Client: My target is a DUF771 domain-containing protein from Lactobacillaceae. The site is a largely helical surface mixing charged and aromatic residues.

Target sequence: MQLILDDKDIDVKIDAAVKRRLAQKKLIGRTLTIDEFRKEYCGGKAKEWVRQKIFDRYPEVDFDNGGWVVNPRASPKGRKTIIFAKEASEWMQEHQHYIDWNERVI

Starting antibody Fv: VH: EVQLVQSGAEVKKPGESLRISCKGSGYTFTKSSISWVRQMPGKGLEWMGRIYPGNSETNYSPSFQGHVTLSADKSISTAYLQWSSLKASDTAIYYCARSDRLRVSMLDSWGQGTLVTVSS VL: DIQMTQSPSSLSASVGDRVTITCRASQSIRQGVNWYQQKPGKAPKLLIYAFDIAPSGVPSRFSGRLSGTDFTLTISSLQPEDFATYYCQQLHKQVFTFGQGTKVEIK

In silico complex, binder last:
């Protein structure tokens, strides 16, 4: 079972500005859920740890700021977190040495 | 070494147009953004907007939207800040500053500043 | 739009003093804060990235921290070259916002 972003879900849940930026960036590659991202890149750290220590701390990862995470904090009304895997990998490779992996959630 | 070199000081009159420049070197110009920051005499820093030269995408501060135009010529690695009609209140130092592609929240390299004086 | 409010607006201190500058965002968002140092007549210079990361070449006496709801910059032992104006900055919804600045002067 997986959270899958398909073309129909993109059209319903992503506004026109985000669609233009996706097309402009030619983002065709694999997407991740937050569960996949935390397991593959964060050693299985909890979702809230990832939100606080990666997404909040580095606002540049937010897609609205030019980054690679759509909806870094999911809304109660079904807006899902979508992570673009290639960009996430590049960013994590460059930033992992800055991260305090033992820092606790506030 | 990343360097941003700005055009020289300007003395203008109200109503005149002006374009100032910021030339980048030591990095891939089209893979970074250039922000413009105003500092009025004796005042703090005010972010005006940024441009991504690779695709010409711009983001303006709400305070400056419609008052200035940002542009870039990627063939000569140069960003521009432009006024169509200067006001005396535009008297300030204007800095350009770069954000790296993977650290867009910060301004890691700054030009030397361009003093623009607008007076009768 | 968010606003960043620094306190104090200015302070007077002696070489060797411990100095703390506080920055608060007008909205309760826990997003990264950067710090800049500006000496008179010079361009600003990045000092702290993302709360507490110092770029290469920044002296170890400079540290940043999120404490409760306050973003702080601390200079553990003030040096003569540290007399400058300090600005916090945040990126939120594509807008960079600077604090109003804190001027650190010789006592």

Consultant: Every structure and change in binding here is computed from modelled interfaces rather than measured. Binder residues carry H: for the heavy chain or L: for the light, target residues have no prefix, and numbering is sequential along each chain. Each design builds on the incumbent, the best so far, and is compared with it.

Client: What do L:A50I and L:F51Y do in CDR-L2?

Consultant: L:A50 touches Y58 and hydrogen-bonds to R57 through its backbone, while L:F51 lies against R57. The pair ranks worse. Both replacements touch R57, but that hydrogen bond disappears, along with the L:D52–R57 salt bridge and the L:G32–D56 backbone bond. Added bulk may displace the loop.

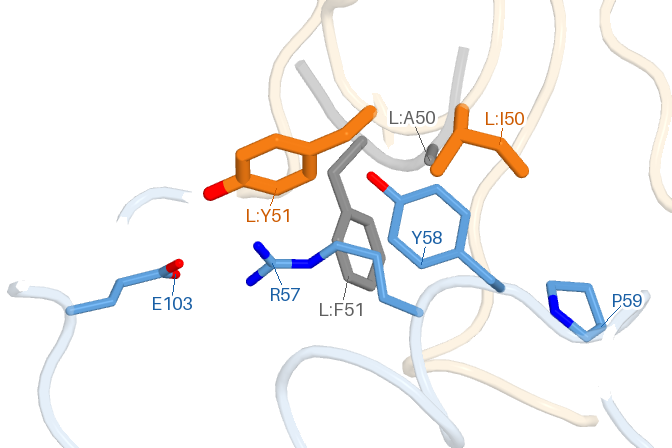
L:A50I and L:F51Y near R57 and Y58, with old side chains gray, new ones orange and target residues blue. Throughout, dashed lines are the polar contacts of just the one model drawn; only those that persist from model to model count as bonds in the text.

Client: What about H:R50K with L:L91I?

Consultant: H:R50 in CDR-H2 grazes N65, and L:L91 in CDR-L3 contacts E60 and N65. The change is predicted to be neutral, so the incumbent stays. Lysine finds no steady partner, while isoleucine keeps N65 and trades E60 for P59, perhaps an even exchange.

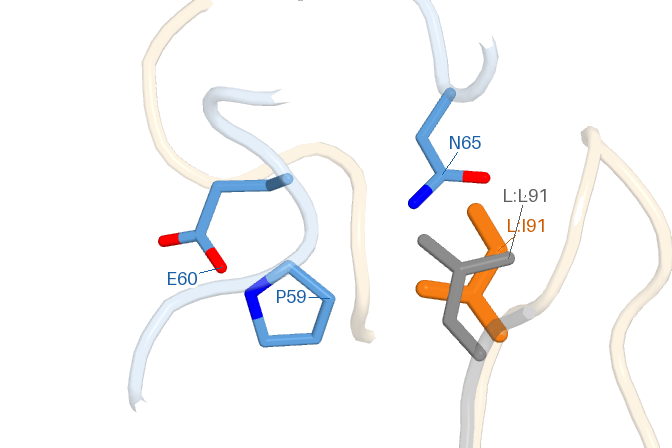
L:L91I beside P59, E60 and N65.

Client: And L:Y49W with L:D52E?

Consultant: Framework residue L:Y49 rests against Y58 and H95 and hydrogen-bonds to E60 and H95; L:D52 in CDR-L2 pairs with R57. Predicted binding is weaker. Glutamate keeps the salt bridge, while tryptophan reaches Y98 but loses both hydrogen bonds. The missing tyrosine hydroxyl is a plausible cause, though neither mutation is isolated.

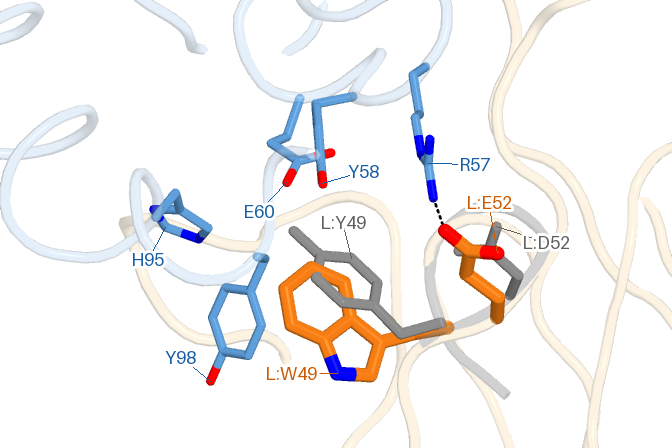
L:Y49W and L:D52E with R57, Y58, E60, H95 and Y98.

Client: How does H:S105P fare?

Consultant: This CDR-H3 serine touches E60 and hydrogen-bonds to it. The design ranks far worse, and its placement is too uncertain for contacts to be read. Proline lacks both the hydroxyl and a backbone NH, and may also distort the loop.

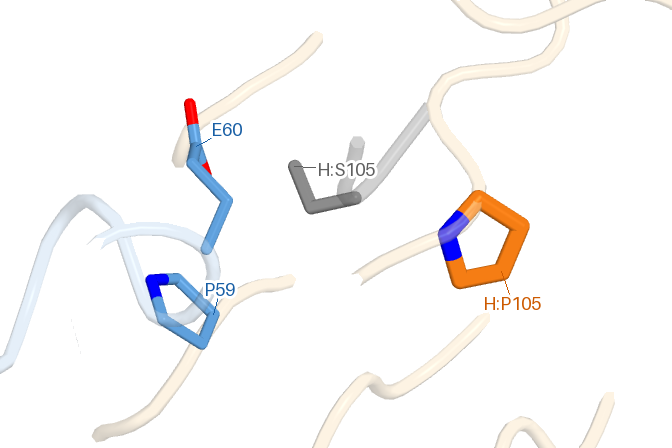
H:S105P laid onto the earlier design's pose, near P59 and E60.

Client: What happens with H:N55D and L:F51T?

Consultant: H:N55 in CDR-H2 has no steady contact, and L:F51 leans on R57. The ranking hardly moves, so neither is kept. Aspartate forms a salt bridge with K25, while threonine only brushes R57 and the L:G32–D56 bond is lost. Gains and losses may cancel.

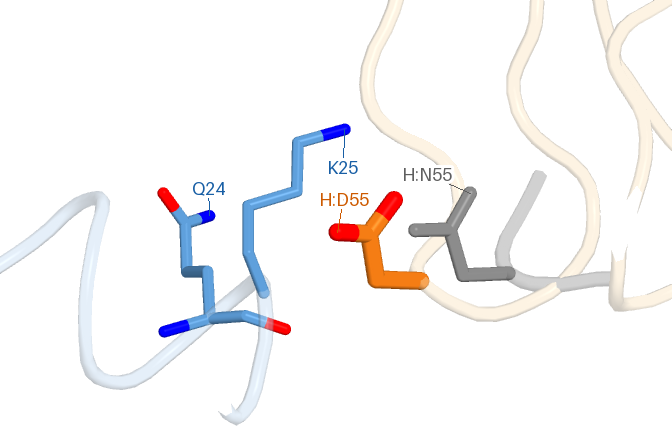
H:N55D near Q24 and K25.

Client: Suppose H:L102I comes with L:L91A?

Consultant: H:L102 in CDR-H3 nestles against W91 and E94, with its backbone bonded to W91; L:L91 touches E60 and N65. This design underperforms badly in silico and yields no reliable bound arrangement. Isoleucine's branch near the backbone may fit poorly, or alanine may leave a gap.

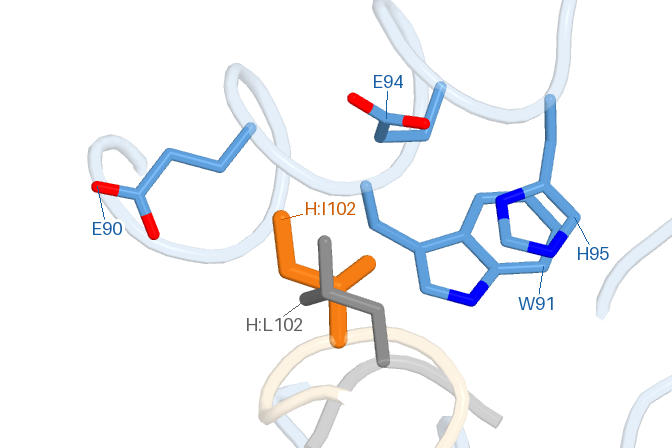
H:L102I among E90, W91, E94 and H95.

Client: What does L:I53V do?

Consultant: This CDR-L2 isoleucine spans Y58 and Y98. Shortening it is predicted to be deleterious. Valine retains only Y98, suggesting that the extra carbon helps fill the space between the rings.

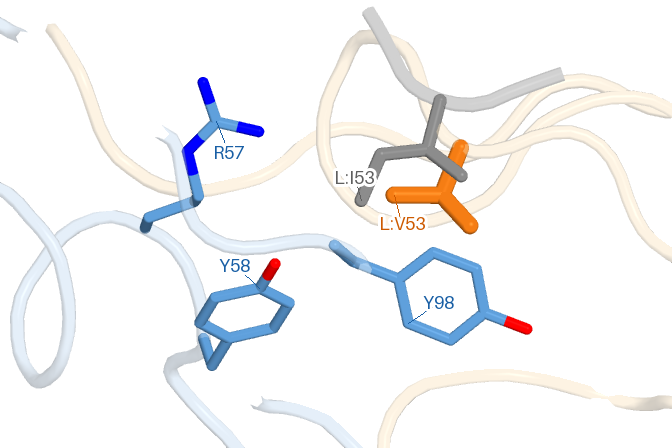
L:I53V with R57, Y58 and Y98.

Client: What comes of H:R101H with H:R103S?

Consultant: These CDR-H3 arginines form salt bridges, H:R101 with E90 and H:R103 with E94, and the latter also touches H95. Predicted binding is about the same, and the incumbent remains. Both bridges go: histidine merely skims E90, and serine hydrogen-bonds to H95. H:D100 also no longer sits close to the like-charged E94. That relief and the new bond may offset the losses, particularly as salt bridges exposed to water often contribute little.

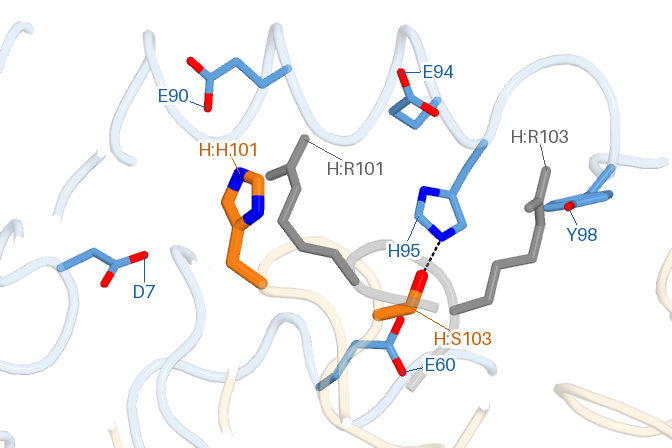
H:R101H and H:R103S near E90, E94, H95 and Y98.

Client: How about H:S33Y plus L:Q94N?

Consultant: H:S33 in CDR-H1 has no steady partner, while L:Q94 in CDR-L3 touches and hydrogen-bonds to D64 and N65. The pair outperforms the incumbent in silico and is carried forward. Tyrosine hydrogen-bonds to K25, H:E57 gains a salt bridge to K25, and H:N55 bonds to the Q24 backbone. Asparagine keeps only its backbone bond to N65, and L:I53 leaves Y58. The new polar contacts may outweigh those losses, but neither mutation can be credited alone.

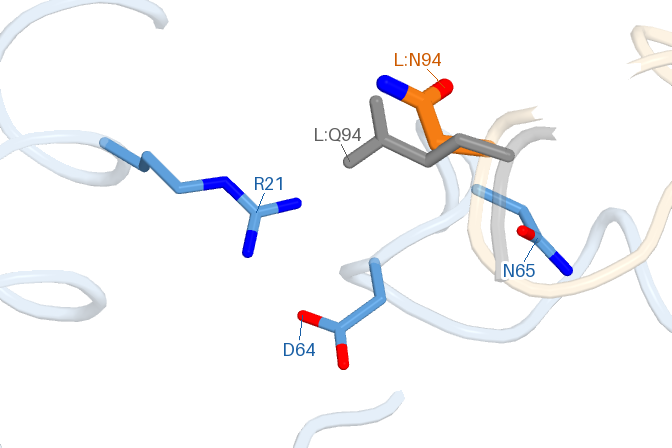
L:Q94N beside R21, D64 and N65.

Client: What is the effect of H:L102E with H:R103L?

Consultant: In the new incumbent, H:L102 lies against E90, W91 and E94 and keeps its backbone bond to W91, while H:R103 pairs with E94. The mutations are predicted to destabilize the complex greatly. Glutamate loses W91 and brings a negative charge close to E90, while leucine touches H95 but cannot form the salt bridge. The hydrogen bonds to K25 and Q24 vanish too. Making the loop more negative against an acidic helix probably accounts for much of the cost.

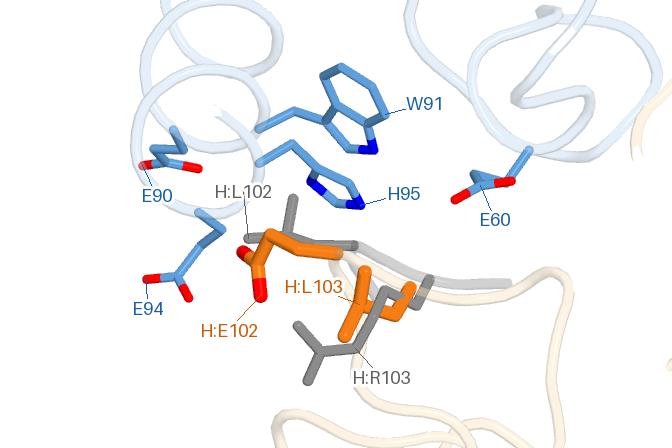
H:L102E and H:R103L facing E90, W91, E94 and H95.

Client: And L:D52I?

Consultant: L:D52 supplies the salt bridge to R57. This design ranks worse. Isoleucine makes no lasting contact, and the backbone bond from L:A50 to R57 also goes. Elsewhere H:E57 pairs with R21 and H:V104 reaches G66, apparently without making up the difference. R57 seems to prefer an acidic partner here.

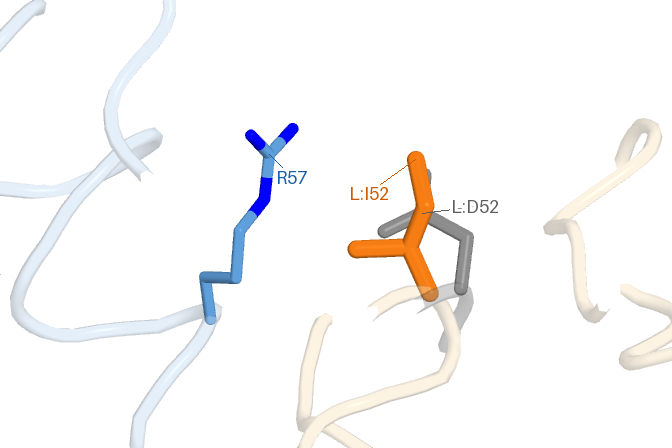
L:D52I next to R57.

Client: Where does H:L102G land?

Consultant: It removes the side chain that covers E90, W91 and E94, and predicted binding is weaker. Glycine makes only faint contact with the target, and the H:R101–E90 and H:E57–K25 salt bridges are lost, as is the H:N55–Q24 bond. Leucine may both bury surface and steady the loop, whereas glycine leaves it flexible.

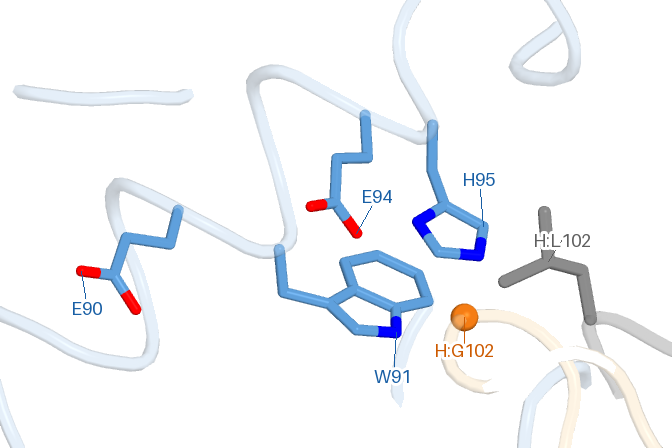
H:L102G near E90, W91, E94 and H95.

Client: And H:L102V at the same position?

Consultant: The leucine has those same three neighbours, plus its backbone bond to W91. Valine is predicted to be strongly deleterious. It still touches W91 and E94, but loses E90 and the hydrogen bond. The contacts alone do not explain why it costs more than glycine. Branching right next to the backbone may strain the loop, which would also fit the earlier design containing H:L102I.

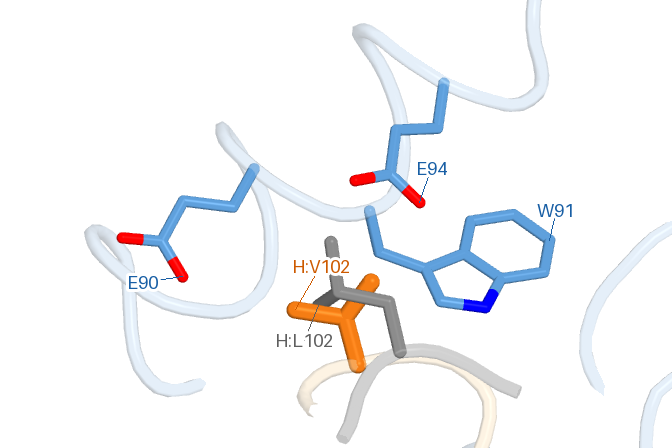
H:L102V against E90, W91 and E94.

Client: What does H:V104R change?

Consultant: This CDR-H3 valine touches only E60. Arginine is predicted to stabilize the complex, and the design becomes the incumbent. The new side chain lies along E60 and G66 and hydrogen-bonds to both backbones. L:I53 regains Y58, although the heavy chain's bonds to Q24 and K25 disappear. Greater reach toward the G66 loop is a likely benefit.

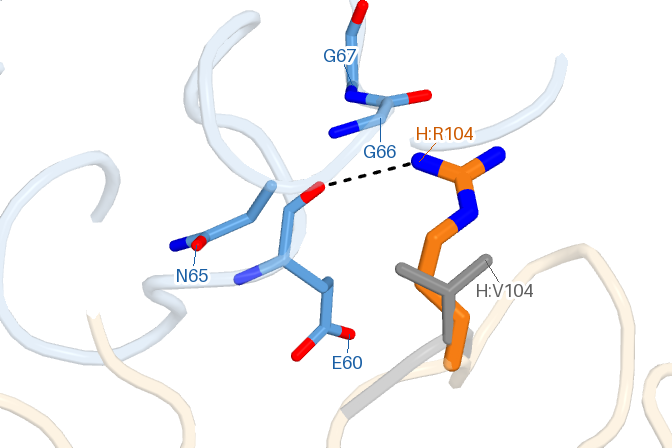
H:V104R with E60, N65, G66 and G67.

Client: How does L:F51Y behave on its own?

Consultant: The phenylalanine ring rests on R57. Tyrosine underperforms in silico. It touches R57 as well, so the contacts offer no explanation. The result does suggest that L:A50I need not be the only cause when the two are combined.

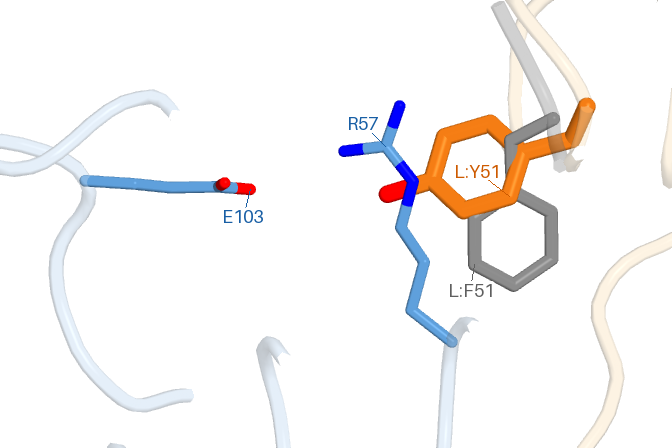
L:F51Y near R57 and E103.

Client: What about L:G32I together with L:I53V?

Consultant: L:G32 in CDR-L1 makes backbone-to-backbone hydrogen bonds with D56 and R57, and L:I53 contacts Y58 and Y98. Predicted binding is much weaker. The new isoleucine presses on R57 and Y58 and keeps the R57 bond but loses the one to D56; valine again gives up Y58. New contacts from H:R103 to Y98 and H:R104 to E60 do not rescue the design. Since L:I53V alone costs less in an earlier background, a side chain at L:G32 may obstruct the close approach of the backbones.

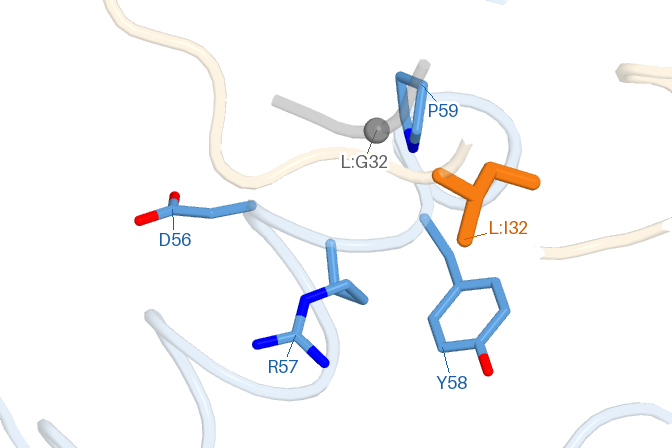
L:G32I beside D56, R57, Y58 and P59.

Client: And H:R103K with H:R104L?

Consultant: H:R103 pairs with E94, while H:R104 touches E60 and G66 and bonds to their backbones. The combination ranks better and is kept. Lysine preserves the salt bridge, lies against E94, H95 and Y98, and hydrogen-bonds to Y98. Leucine still covers E60 and G66, without arginine's hydrogen bonds. Lysine may fit the helix more snugly, and reach may matter more than charge at H:104, but the two effects cannot be separated.

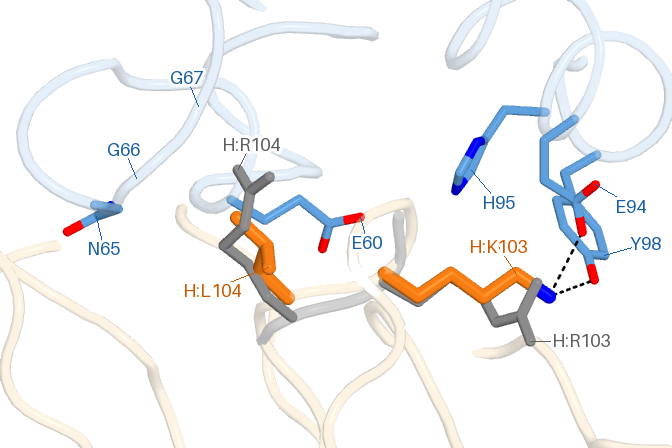
H:R103K and H:R104L with E60, G66, E94, H95 and Y98.

Client: Which design is best overall?

Consultant: That last one, which ranks far better than the start. It differs from the start by H:S33Y, H:R103K, H:V104L and L:Q94N, and its interface is predicted with confidence.

Final antibody Fv: VH: EVQLVQSGAEVKKPGESLRISCKGSGYTFTKSYISWVRQMPGKGLEWMGRIYPGNSETNYSPSFQGHVTLSADKSISTAYLQWSSLKASDTAIYYCARSDRLKLSMLDSWGQGTLVTVSS VL: DIQMTQSPSSLSASVGDRVTITCRASQSIRQGVNWYQQKPGKAPKLLIYAFDIAPSGVPSRFSGRLSGTDFTLTISSLQPEDFATYYCQQLHKNVFTFGQGTKVEIK

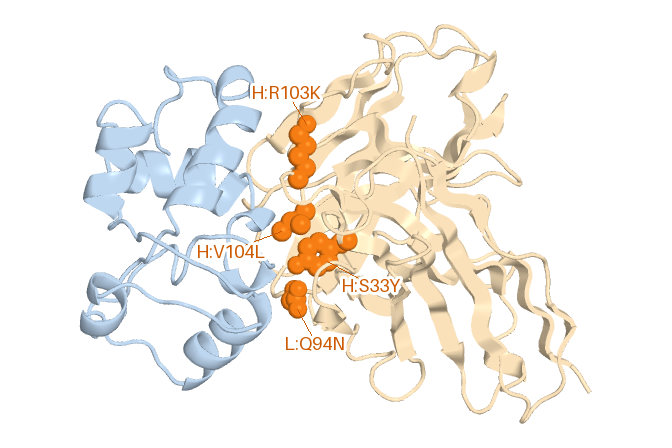
The final complex, with the target pale blue, the binder pale orange and side chains that differ from the start as orange spheres.

Client: So what does this target want from a binder?

Consultant: The predictions favor an interface shared between CDR-H3 and the light chain. Against the helix bearing E90, W91 and E94, they favor leucine at H:102, flanked in the best design by H:R101 and H:K103, though replacing both positive charges together can be neutral. Near E60, they favor serine's hydroxyl at H:105 and a side chain at H:104 long enough to reach G66. The bonds to Q24 and K25 look dispensable, since the best design lacks them.

On the light chain, they favor glycine at L:32 and alanine at L:50, whose backbones bond to the D56–R57 stretch, with an acid at L:52 for R57. L:Y49 offers a ring and a hydroxyl to Y58, E60 and H95, and L:I53 spans Y58 and Y98. CDR-L3 holds N65, largely through backbone bonds.

The predictions argue against glycine or valine at H:102, and probably isoleucine or an acid there. They also disfavor proline at H:105, tyrosine at L:51, losing the charge at L:52 and shortening L:I53. Extra bulk at L:32, L:49 or L:50 looks risky too, though that evidence comes only from paired mutations.